The target is diadenosine tetraphosphate hydrolase.

Target sequence: MESKRRVVINFKDITYLKEGTVRQKEAHKVLLELNLFELLKNFNPILVGTIPINIDVESSDLDIICQSENHEDIVKVVREKYGKLPGFEVKTIPSYKNLKTTIITLEYKIFPIEIFVQNKLPEEQDSYLHMLVEYQVLLKEGEVFRSKIIALKQQGLKTEPAFAKLLNLEGNPYEALLTYGLQKGYIS

Starting binder sequence: MKLTKKQYLEAVEVLLYNDPAAWEWYYKKADEESKKYVKKMMSIYENTQGKKEAKKKMLKVVKEAQ

Modelled complex:
């Protein structure tokens, strides 16, 4: 039985958004207008979340994960350029498992934007891994499954719990989905 | 152990903004009464789309735990 681990989209490059849905095209336009990925180029930025994989709902934001050893470096860069945009805020989250997290938020046009910063490779961050697993599940299961995910989310369920429910996964959905992805070869 | 108000408030911040899997870490530390409230906070997180609305509901749970 052949492996089906091909990734159709390179999520490390936002150009796939240009050929996507109306919402994805608008996201691409906004990110270019802000020149955000160029501004963040030294922090390994990756766009994650529901918009990249077409399971977003009306209120979905743009989520960008970054790596920085010293979080003040990225905060300074973002504040200097976007500190006057609506909703600009920097929040330091209490350490968990010795991993400091800084979140920078701002608003631009129709999108709330969240920049999530840890001293951890974005490719190893849970939000990226969840997105990869979710993407591969959507490719394998098809559009009926996608519609069911969106319906559950519209009822208020978050993304990973929705996937765990439809896949009949037990326990903590955030850990269970990663275990499922490892077992299926969607992530390594 | 019986979780303090401060520990519940810390758990709210970590769950909402850092790592939703962290509820198990708080759950394992908690005595049986505190475990009920930790489960309630995780259920709110899983079933509420907005972080602001989820936080409002979770803070109500913290108050109930007092």
């Amino acid at each position: 039985m052949e492996s089906k681990r091909r990734v159709v989209i390179n999520f490390k490059d936002i150009t796939y958004l240009k050929e996507g849905t109306v919402r994805q095209k608008e996201a691409h336009k906004v990110l270019l207008e802000l020149n955000l990925f160029e501004l963040l180029k030294n922090f390994n930025p990756i766009l994650v979340g529901t918009i990249p994989i077409n399971i977003d709902v009306e209120s979905s934001d743009l989520d960008i994960i970054c790596q920085s050893e010293n979080h003040e470096d990225i905060v300074k860069v973002v504040r200097e350029k976007y500190g006057k945009l609506p909703g600009f805020e920097v929040k330091t989250i209490p350490s968990y498992k010795n991993l400091k997290t800084t979140i920078i938020t701002l608003e631009y046009k129709i999108f709330p934007i969240e920049i999530f910063v840890q001293n951890k490779l974005p490719e190893e961050q849970d939000s990226y891994l969840h997105m990869l697993v979710e993407y591969q599940v959507l490719l394998k299961e098809g559009e009926v499954f996608r519609s069911k995910i969106i319906a559950l989310k519209q009822q208020g369920l978050k993304t990973e719990p929705a996937f765990a429910k439809l896949l009949n996964l037990e326990g903590n959905p955030y850990e269970a989905l990663l275990t499922y992805g490892l077992q299926k070869g969607y992530i390594s | 152990m019986k979780l303090t108000k401060k520990q519940y408030l810390e758990a709210v911040e970590v769950l909402l903004y850092n790592d939703p899997a962290a509820w198990e870490w708080y759950y394992k530390k908690a005595d049986e009464e505190s475990k009920k409230y930790v489960k309630k906070m995780m259920s709110i997180y899983e079933n509420t789309q907005g972080k602001k609305e989820a936080k409002k509901k979770m803070l109500k749970v913290v108050k109930e735990a007092q």

All structures and outcomes described here are computed predictions rather than measurements, and real binding may differ.

The first round makes the replacement Y17Q in helix 1 of the binder, where the tyrosine lies against the target's strand residues K91, I93 and I103. Predicted binding is reduced, and the starting design remains the parent sequence. The variant cannot be placed reliably on the target, so its contacts are unknown. A smaller, polar glutamine is probably a poor substitute for a ring that covers the isoleucines and the aliphatic stem of the lysine.

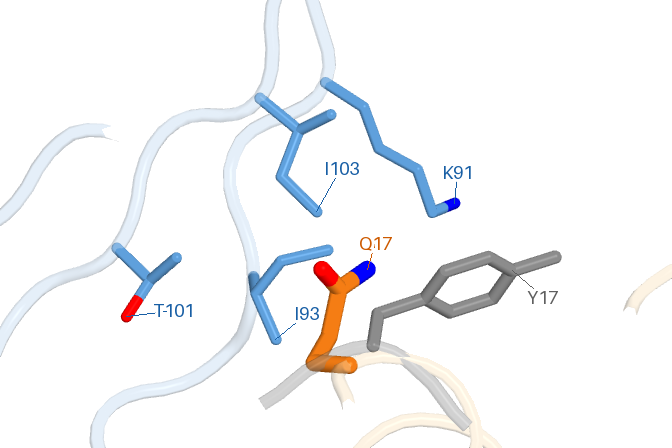
Y17Q laid onto the earlier design's pose, with the old side chain in gray, the new one in orange and target residues K91, I93, T101 and I103 in blue. Here and below, any dashes link polar atoms that lie close in one sampled model; the text counts only contacts that most of the models share.

Next comes P20S, near the start of binder helix 2, where the proline rests on the target's Y174. This is predicted to strengthen binding, and it enters the parent sequence. The serine still touches Y174 and adds a hydrogen bond to target D126, which proline's side chain cannot make. That bond may explain the gain, though the neighbors also shift: binder Y17 reaches target E114, and binder N18 trades target I93 and T101 for F116.

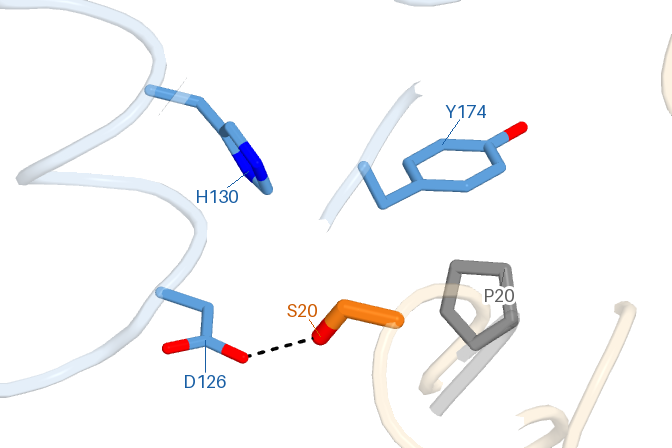
P20S with target residues D126, H130 and Y174.

One turn along helix 2, W23Y replaces a tryptophan that leans on the target's loop residue N172. Predicted binding is essentially unchanged, so the tryptophan stays. Tyrosine meets the same asparagine, suggesting that the larger ring offers nothing special against this small polar partner.

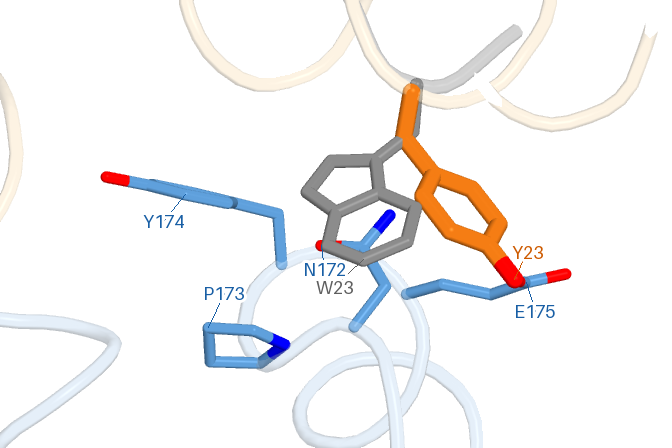
W23Y with target residues N172, P173, Y174 and E175.

D19Y changes a helix 2 aspartate that, in the current parent sequence, touches target Y174 and sits close to target E160. The variant is predicted to bind more tightly and is carried forward. The new tyrosine lies against N172 and Y174 of the target. It removes a close approach of negative charges and supplies a ring for packing, and either or both could account for the improvement.

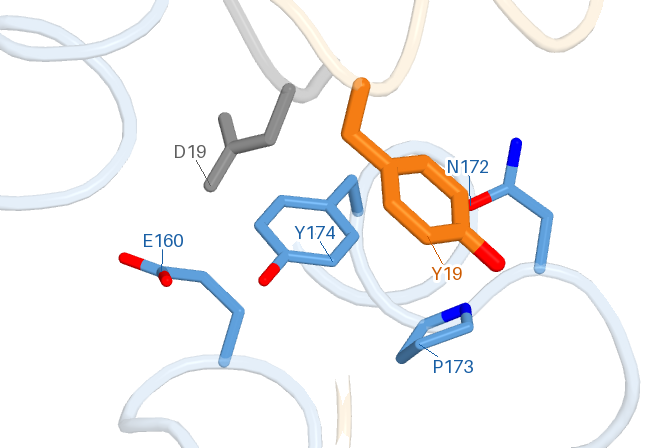
D19Y with target residues E160, N172, P173 and Y174.

Also in helix 2, E24Y replaces a glutamate that contacts the target's loop residue Y96. The variant is about level with the parent sequence by the score and is not kept. The tyrosine touches Y96 in its turn, but pairing the rings apparently adds little to what the glutamate provides.

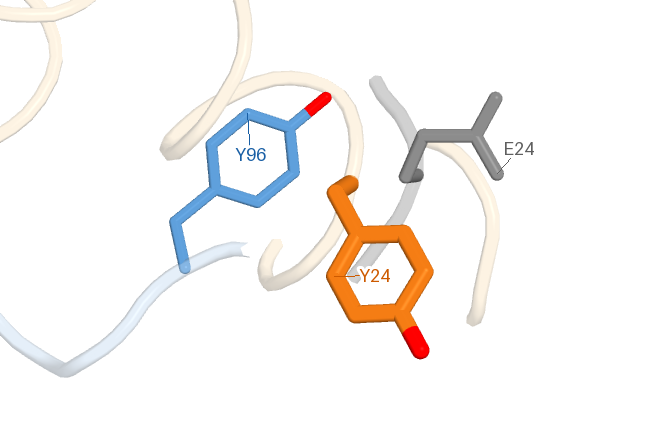
E24Y beside target residue Y96.

The next round moves to binder helix 3 with Y45H, where the tyrosine runs alongside target K158. There is no appreciable change in predicted binding, and Y45 is retained. Histidine preserves the lysine contact and also packs against target Y174 and hydrogen bonds to it. Meanwhile binder Q49 loses a backbone hydrogen bond to target K158, and binder Y17 loses touch with target E114, so gains and losses may cancel.

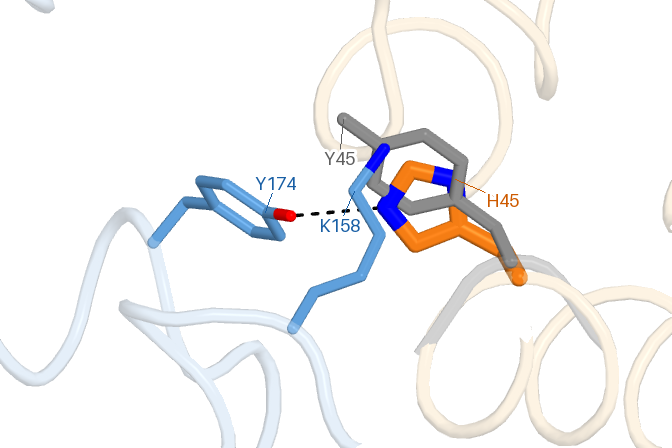
Y45H with target residues K158 and Y174.

E46Y alters the adjacent helix 3 residue, a glutamate that sits against target P161 and shares a main-chain hydrogen bond with target K158. Predicted binding is sharply reduced, and the replacement is dropped. Yet the tyrosine keeps those interactions and extends to target P173 and Y174, so the contacts do not explain the loss. The glutamate's charge may matter near K158, or the ring may be awkward to accommodate. A longer list of contacts need not mean tighter predicted binding.

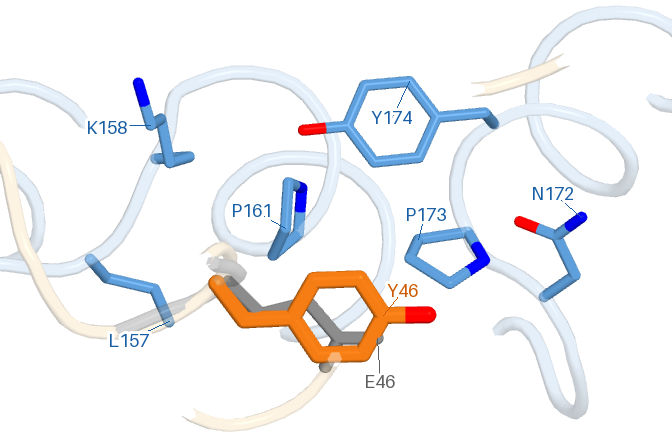
E46Y with target residues L157, K158, P161, N172, P173 and Y174.

Back in helix 2, A21I replaces an alanine tucked against target Y96. The variant is inferior by the score, so alanine stays. Isoleucine still touches Y96, but binder Y17 loses its contact with target I93. A bulky, beta-branched side chain may hold the surfaces apart where a methyl group lets them close.

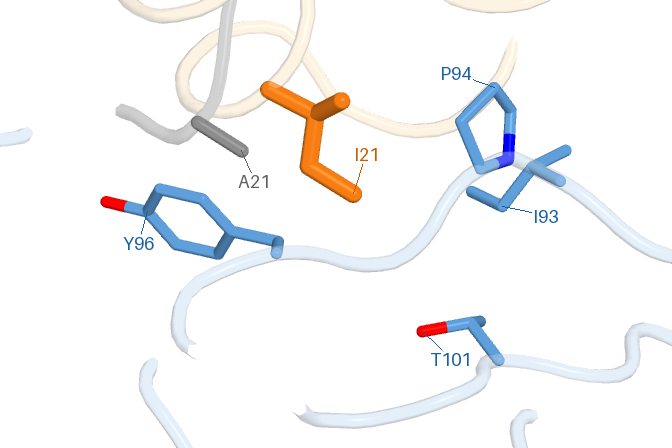
A21I with target residues I93, P94, Y96 and T101.

In helix 1, E13L puts leucine in place of the glutamate that forms a salt bridge with target K91. This is predicted to weaken binding greatly, and the parent sequence stands. No dependable model of the complex emerges. Leucine cannot pair with the lysine's charge, which makes the missing salt bridge the likely cause.

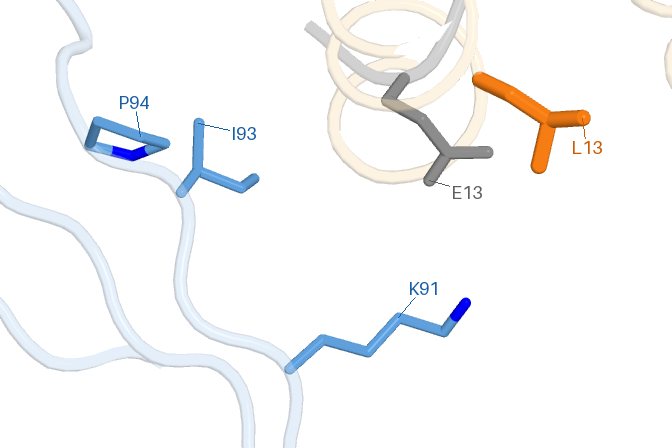
E13L with target residues K91, I93 and P94.

Y17L returns to the helix 1 tyrosine, which now touches K91, I93, I103 and E114 on the target. The variant is predicted to bind far more weakly and is set aside. Leucine holds on to the isoleucines but reaches neither K91 nor E114. Taken with Y17Q, this suggests that neither polarity nor hydrophobicity alone is enough. Tyrosine's long, flat ring and hydroxyl tip seem suited to a nonpolar patch with charged edges.

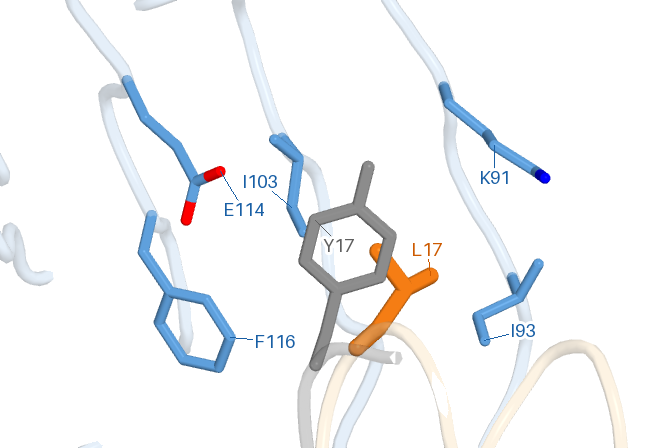
Y17L with target residues K91, I93, I103, E114 and F116.

Q49I lies in the binder loop between helices 3 and 4. The glutamine hydrogen bonds to the backbone of target K153 and L157, rests on G156 and makes a backbone hydrogen bond with K158. The replacement is predicted to diminish binding severely and is not adopted. The variant's position on the target is too uncertain to interpret. Isoleucine has no side-chain amide to offer the target's exposed backbone, so the loop probably loses its anchor.

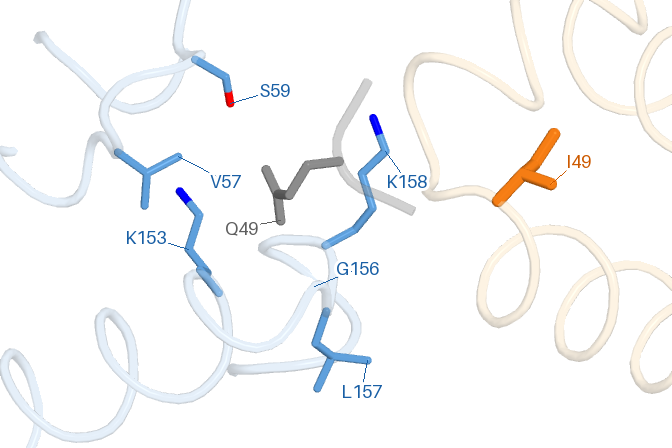
Q49I laid onto the earlier design's pose, with target residues V57, S59, K153, G156, L157 and K158.

E46K reverses the charge of the helix 3 glutamate that touches target P161 and bonds through its main chain to target K158. Predicted binding is reduced, though less than with tyrosine, and E46 remains. Lysine preserves those contacts and adds target P173, so again no lost contact accounts for the result. Both replacements remove a negative charge near the target's K158, and a longer-range attraction to that lysine would fit both outcomes.

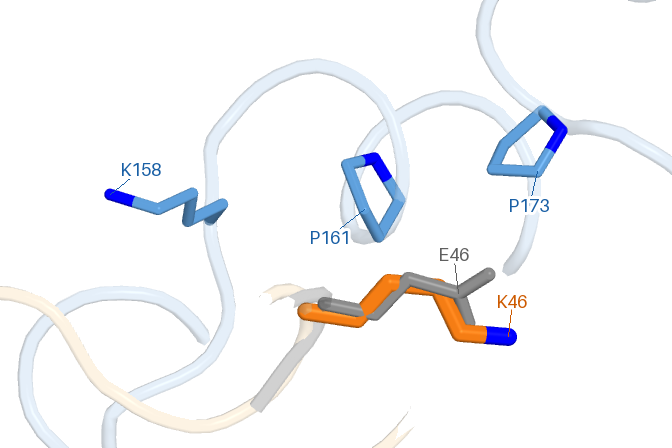
E46K with target residues K158, P161 and P173.

With E13F, an aromatic ring takes the place of the helix 1 glutamate paired with target K91. The variant is far inferior by the score and is discarded. Phenylalanine lies against the lysine but cannot form a salt bridge. Since leucine fares similarly, the position appears to depend on charge pairing more than on nonpolar contact.

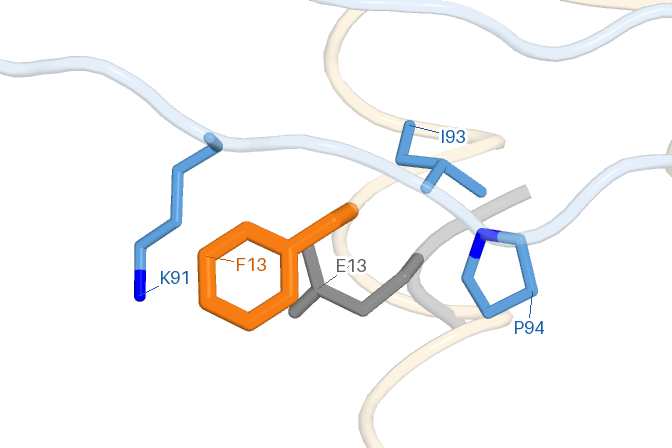
E13F with target residues K91, I93 and P94.

A turn earlier in helix 1, E10L changes a glutamate that has no consistent contact with the target. Predicted binding is much the same, and the parent sequence is left as it is. The leucine only grazes target P94. The same exchange that is so costly at binder position 13 is tolerated here, presumably because this glutamate has no partner to lose.

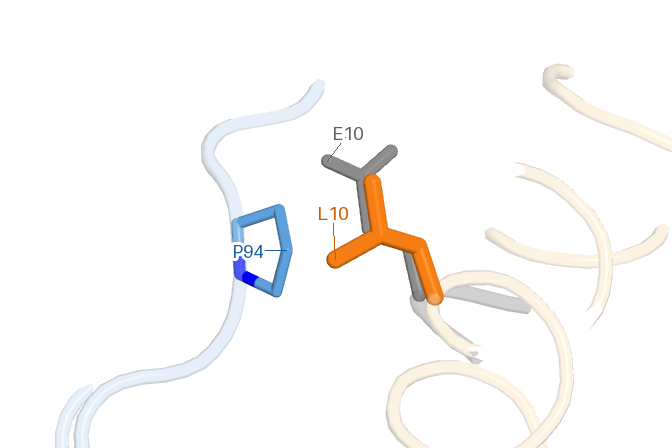
E10L near target residue P94.

W23E revisits the helix 2 tryptophan that rests on target N172. This replacement is predicted to boost binding and joins the parent sequence. Glutamate maintains the contact and adds a hydrogen bond to the asparagine. Nearby, binder S20 also bonds to N172 and touches target E175, while binder Y19 reaches target P173. Since tyrosine makes no difference here, the gain plausibly comes from giving the asparagine a flexible hydrogen-bond partner and letting the start of helix 2 settle around it.

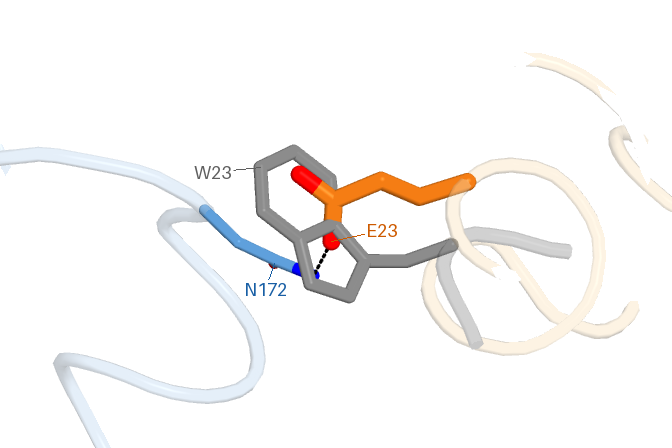
W23E beside target residue N172.

W25L replaces another helix 2 tryptophan, this one lying against S95 and Y96 in a target loop. Predicted binding is improved, and the leucine is kept. It merely brushes target P94 and S95, so its own contacts do not explain the gain. Elsewhere, binder Y17 picks up packing with target K91 and E114 while leaving I93, binder S20 meets target Y96, and binder E24 loses a hydrogen bond to that tyrosine. Removing the bulky indole may allow the helices to seat more comfortably.

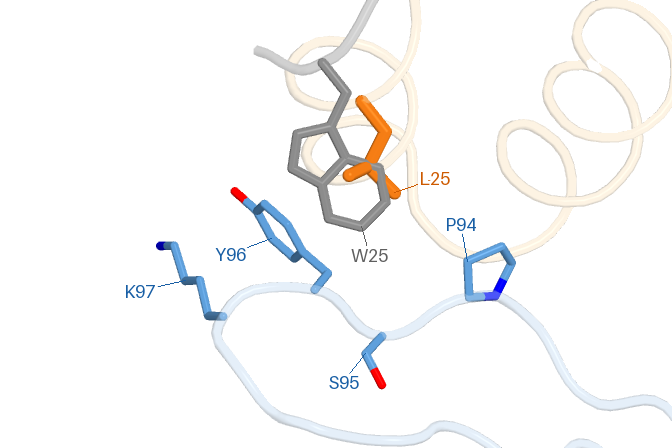
W25L with target residues P94, S95, Y96 and K97.

Y19W enlarges the helix 2 ring that now covers target N172, P173 and Y174. The variant is predicted to bind much more weakly, so tyrosine stays. Tryptophan touches the same residues, and binder S20 loses a hydrogen bond to target E175. That is little to account for so large an effect, but the wider ring may disturb the fit at the start of the helix.

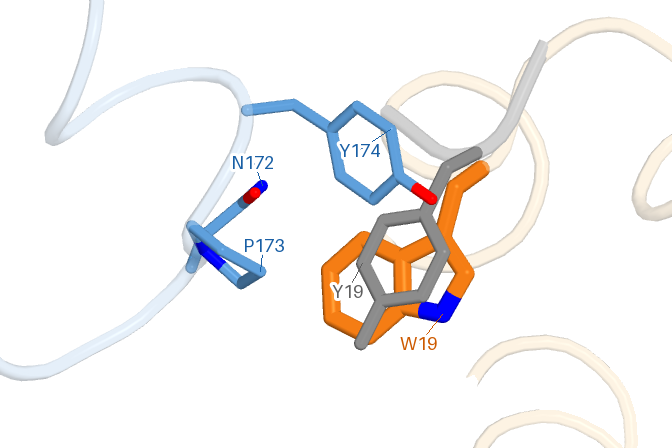
Y19W with target residues N172, P173 and Y174.

At the end of binder helix 3, N47W replaces an asparagine that only skims target G156 and L157. Predicted binding is effectively unchanged, and the replacement is not taken up. The tryptophan does settle against L157, but a contact at the rim may bury too little surface to matter.

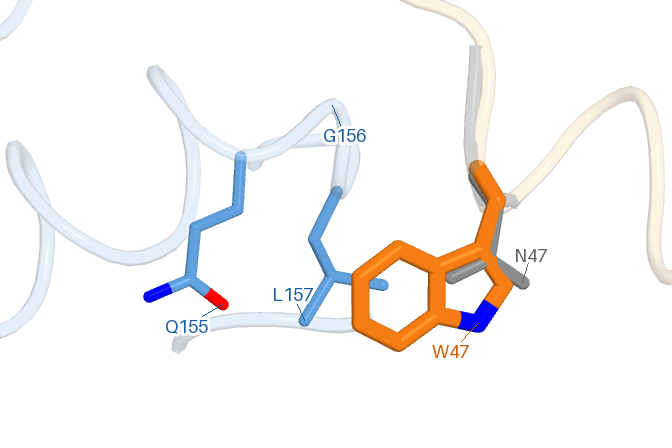
N47W with target residues Q155, G156 and L157.

The best design overall carries D19Y, P20S, W23E and W25L. It is predicted to bind far more tightly than the starting design, and its interface is modelled with confidence.

Final binder sequence: MKLTKKQYLEAVEVLLYNYSAAEELYYKKADEESKKYVKKMMSIYENTQGKKEAKKKMLKVVKEAQ

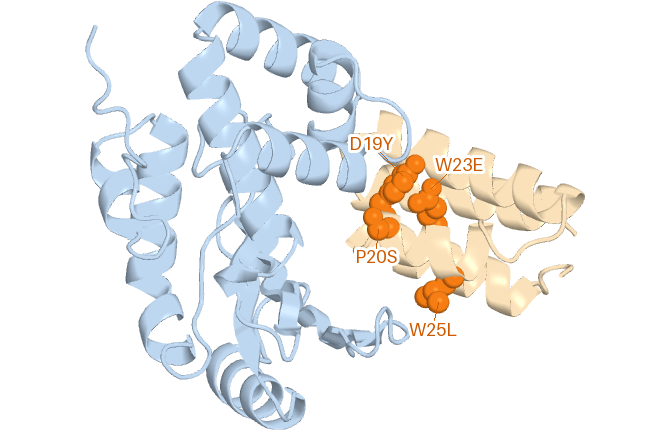
The whole final complex, with the target in pale blue, the binder in pale orange and the side chains that differ from the start as orange spheres.

The predictions favor a binder that meets the target's strands with an acid at position 13, paired with target K91, and a tyrosine at 17, spanning target K91, I103 and E114. Along the target's K153 to K158 segment they favor hydrogen bonds to the backbone, made by a glutamine at binder position 49 and by the main chain at 46 and 48, with glutamate the preferred side chain at 46. Against target N172 to E175, they favor a tyrosine at binder position 19 for packing, with serine at 20 and glutamate at 23 for hydrogen bonding. Beside the target's Y96 loop, the smaller options do better: alanine at binder position 21 and leucine at 25.

The predictions argue against hydrophobic replacements at binder positions 13 and 49, shorter nonaromatic side chains at 17, aspartate or tryptophan at 19, branched bulk at 21, and tyrosine or lysine at 46. The replacements tried at 10, 24, 45 and 47 leave predicted binding about where it is. Across this surface, well-placed polar partners and side chains sized to fit are favored over added hydrophobic bulk.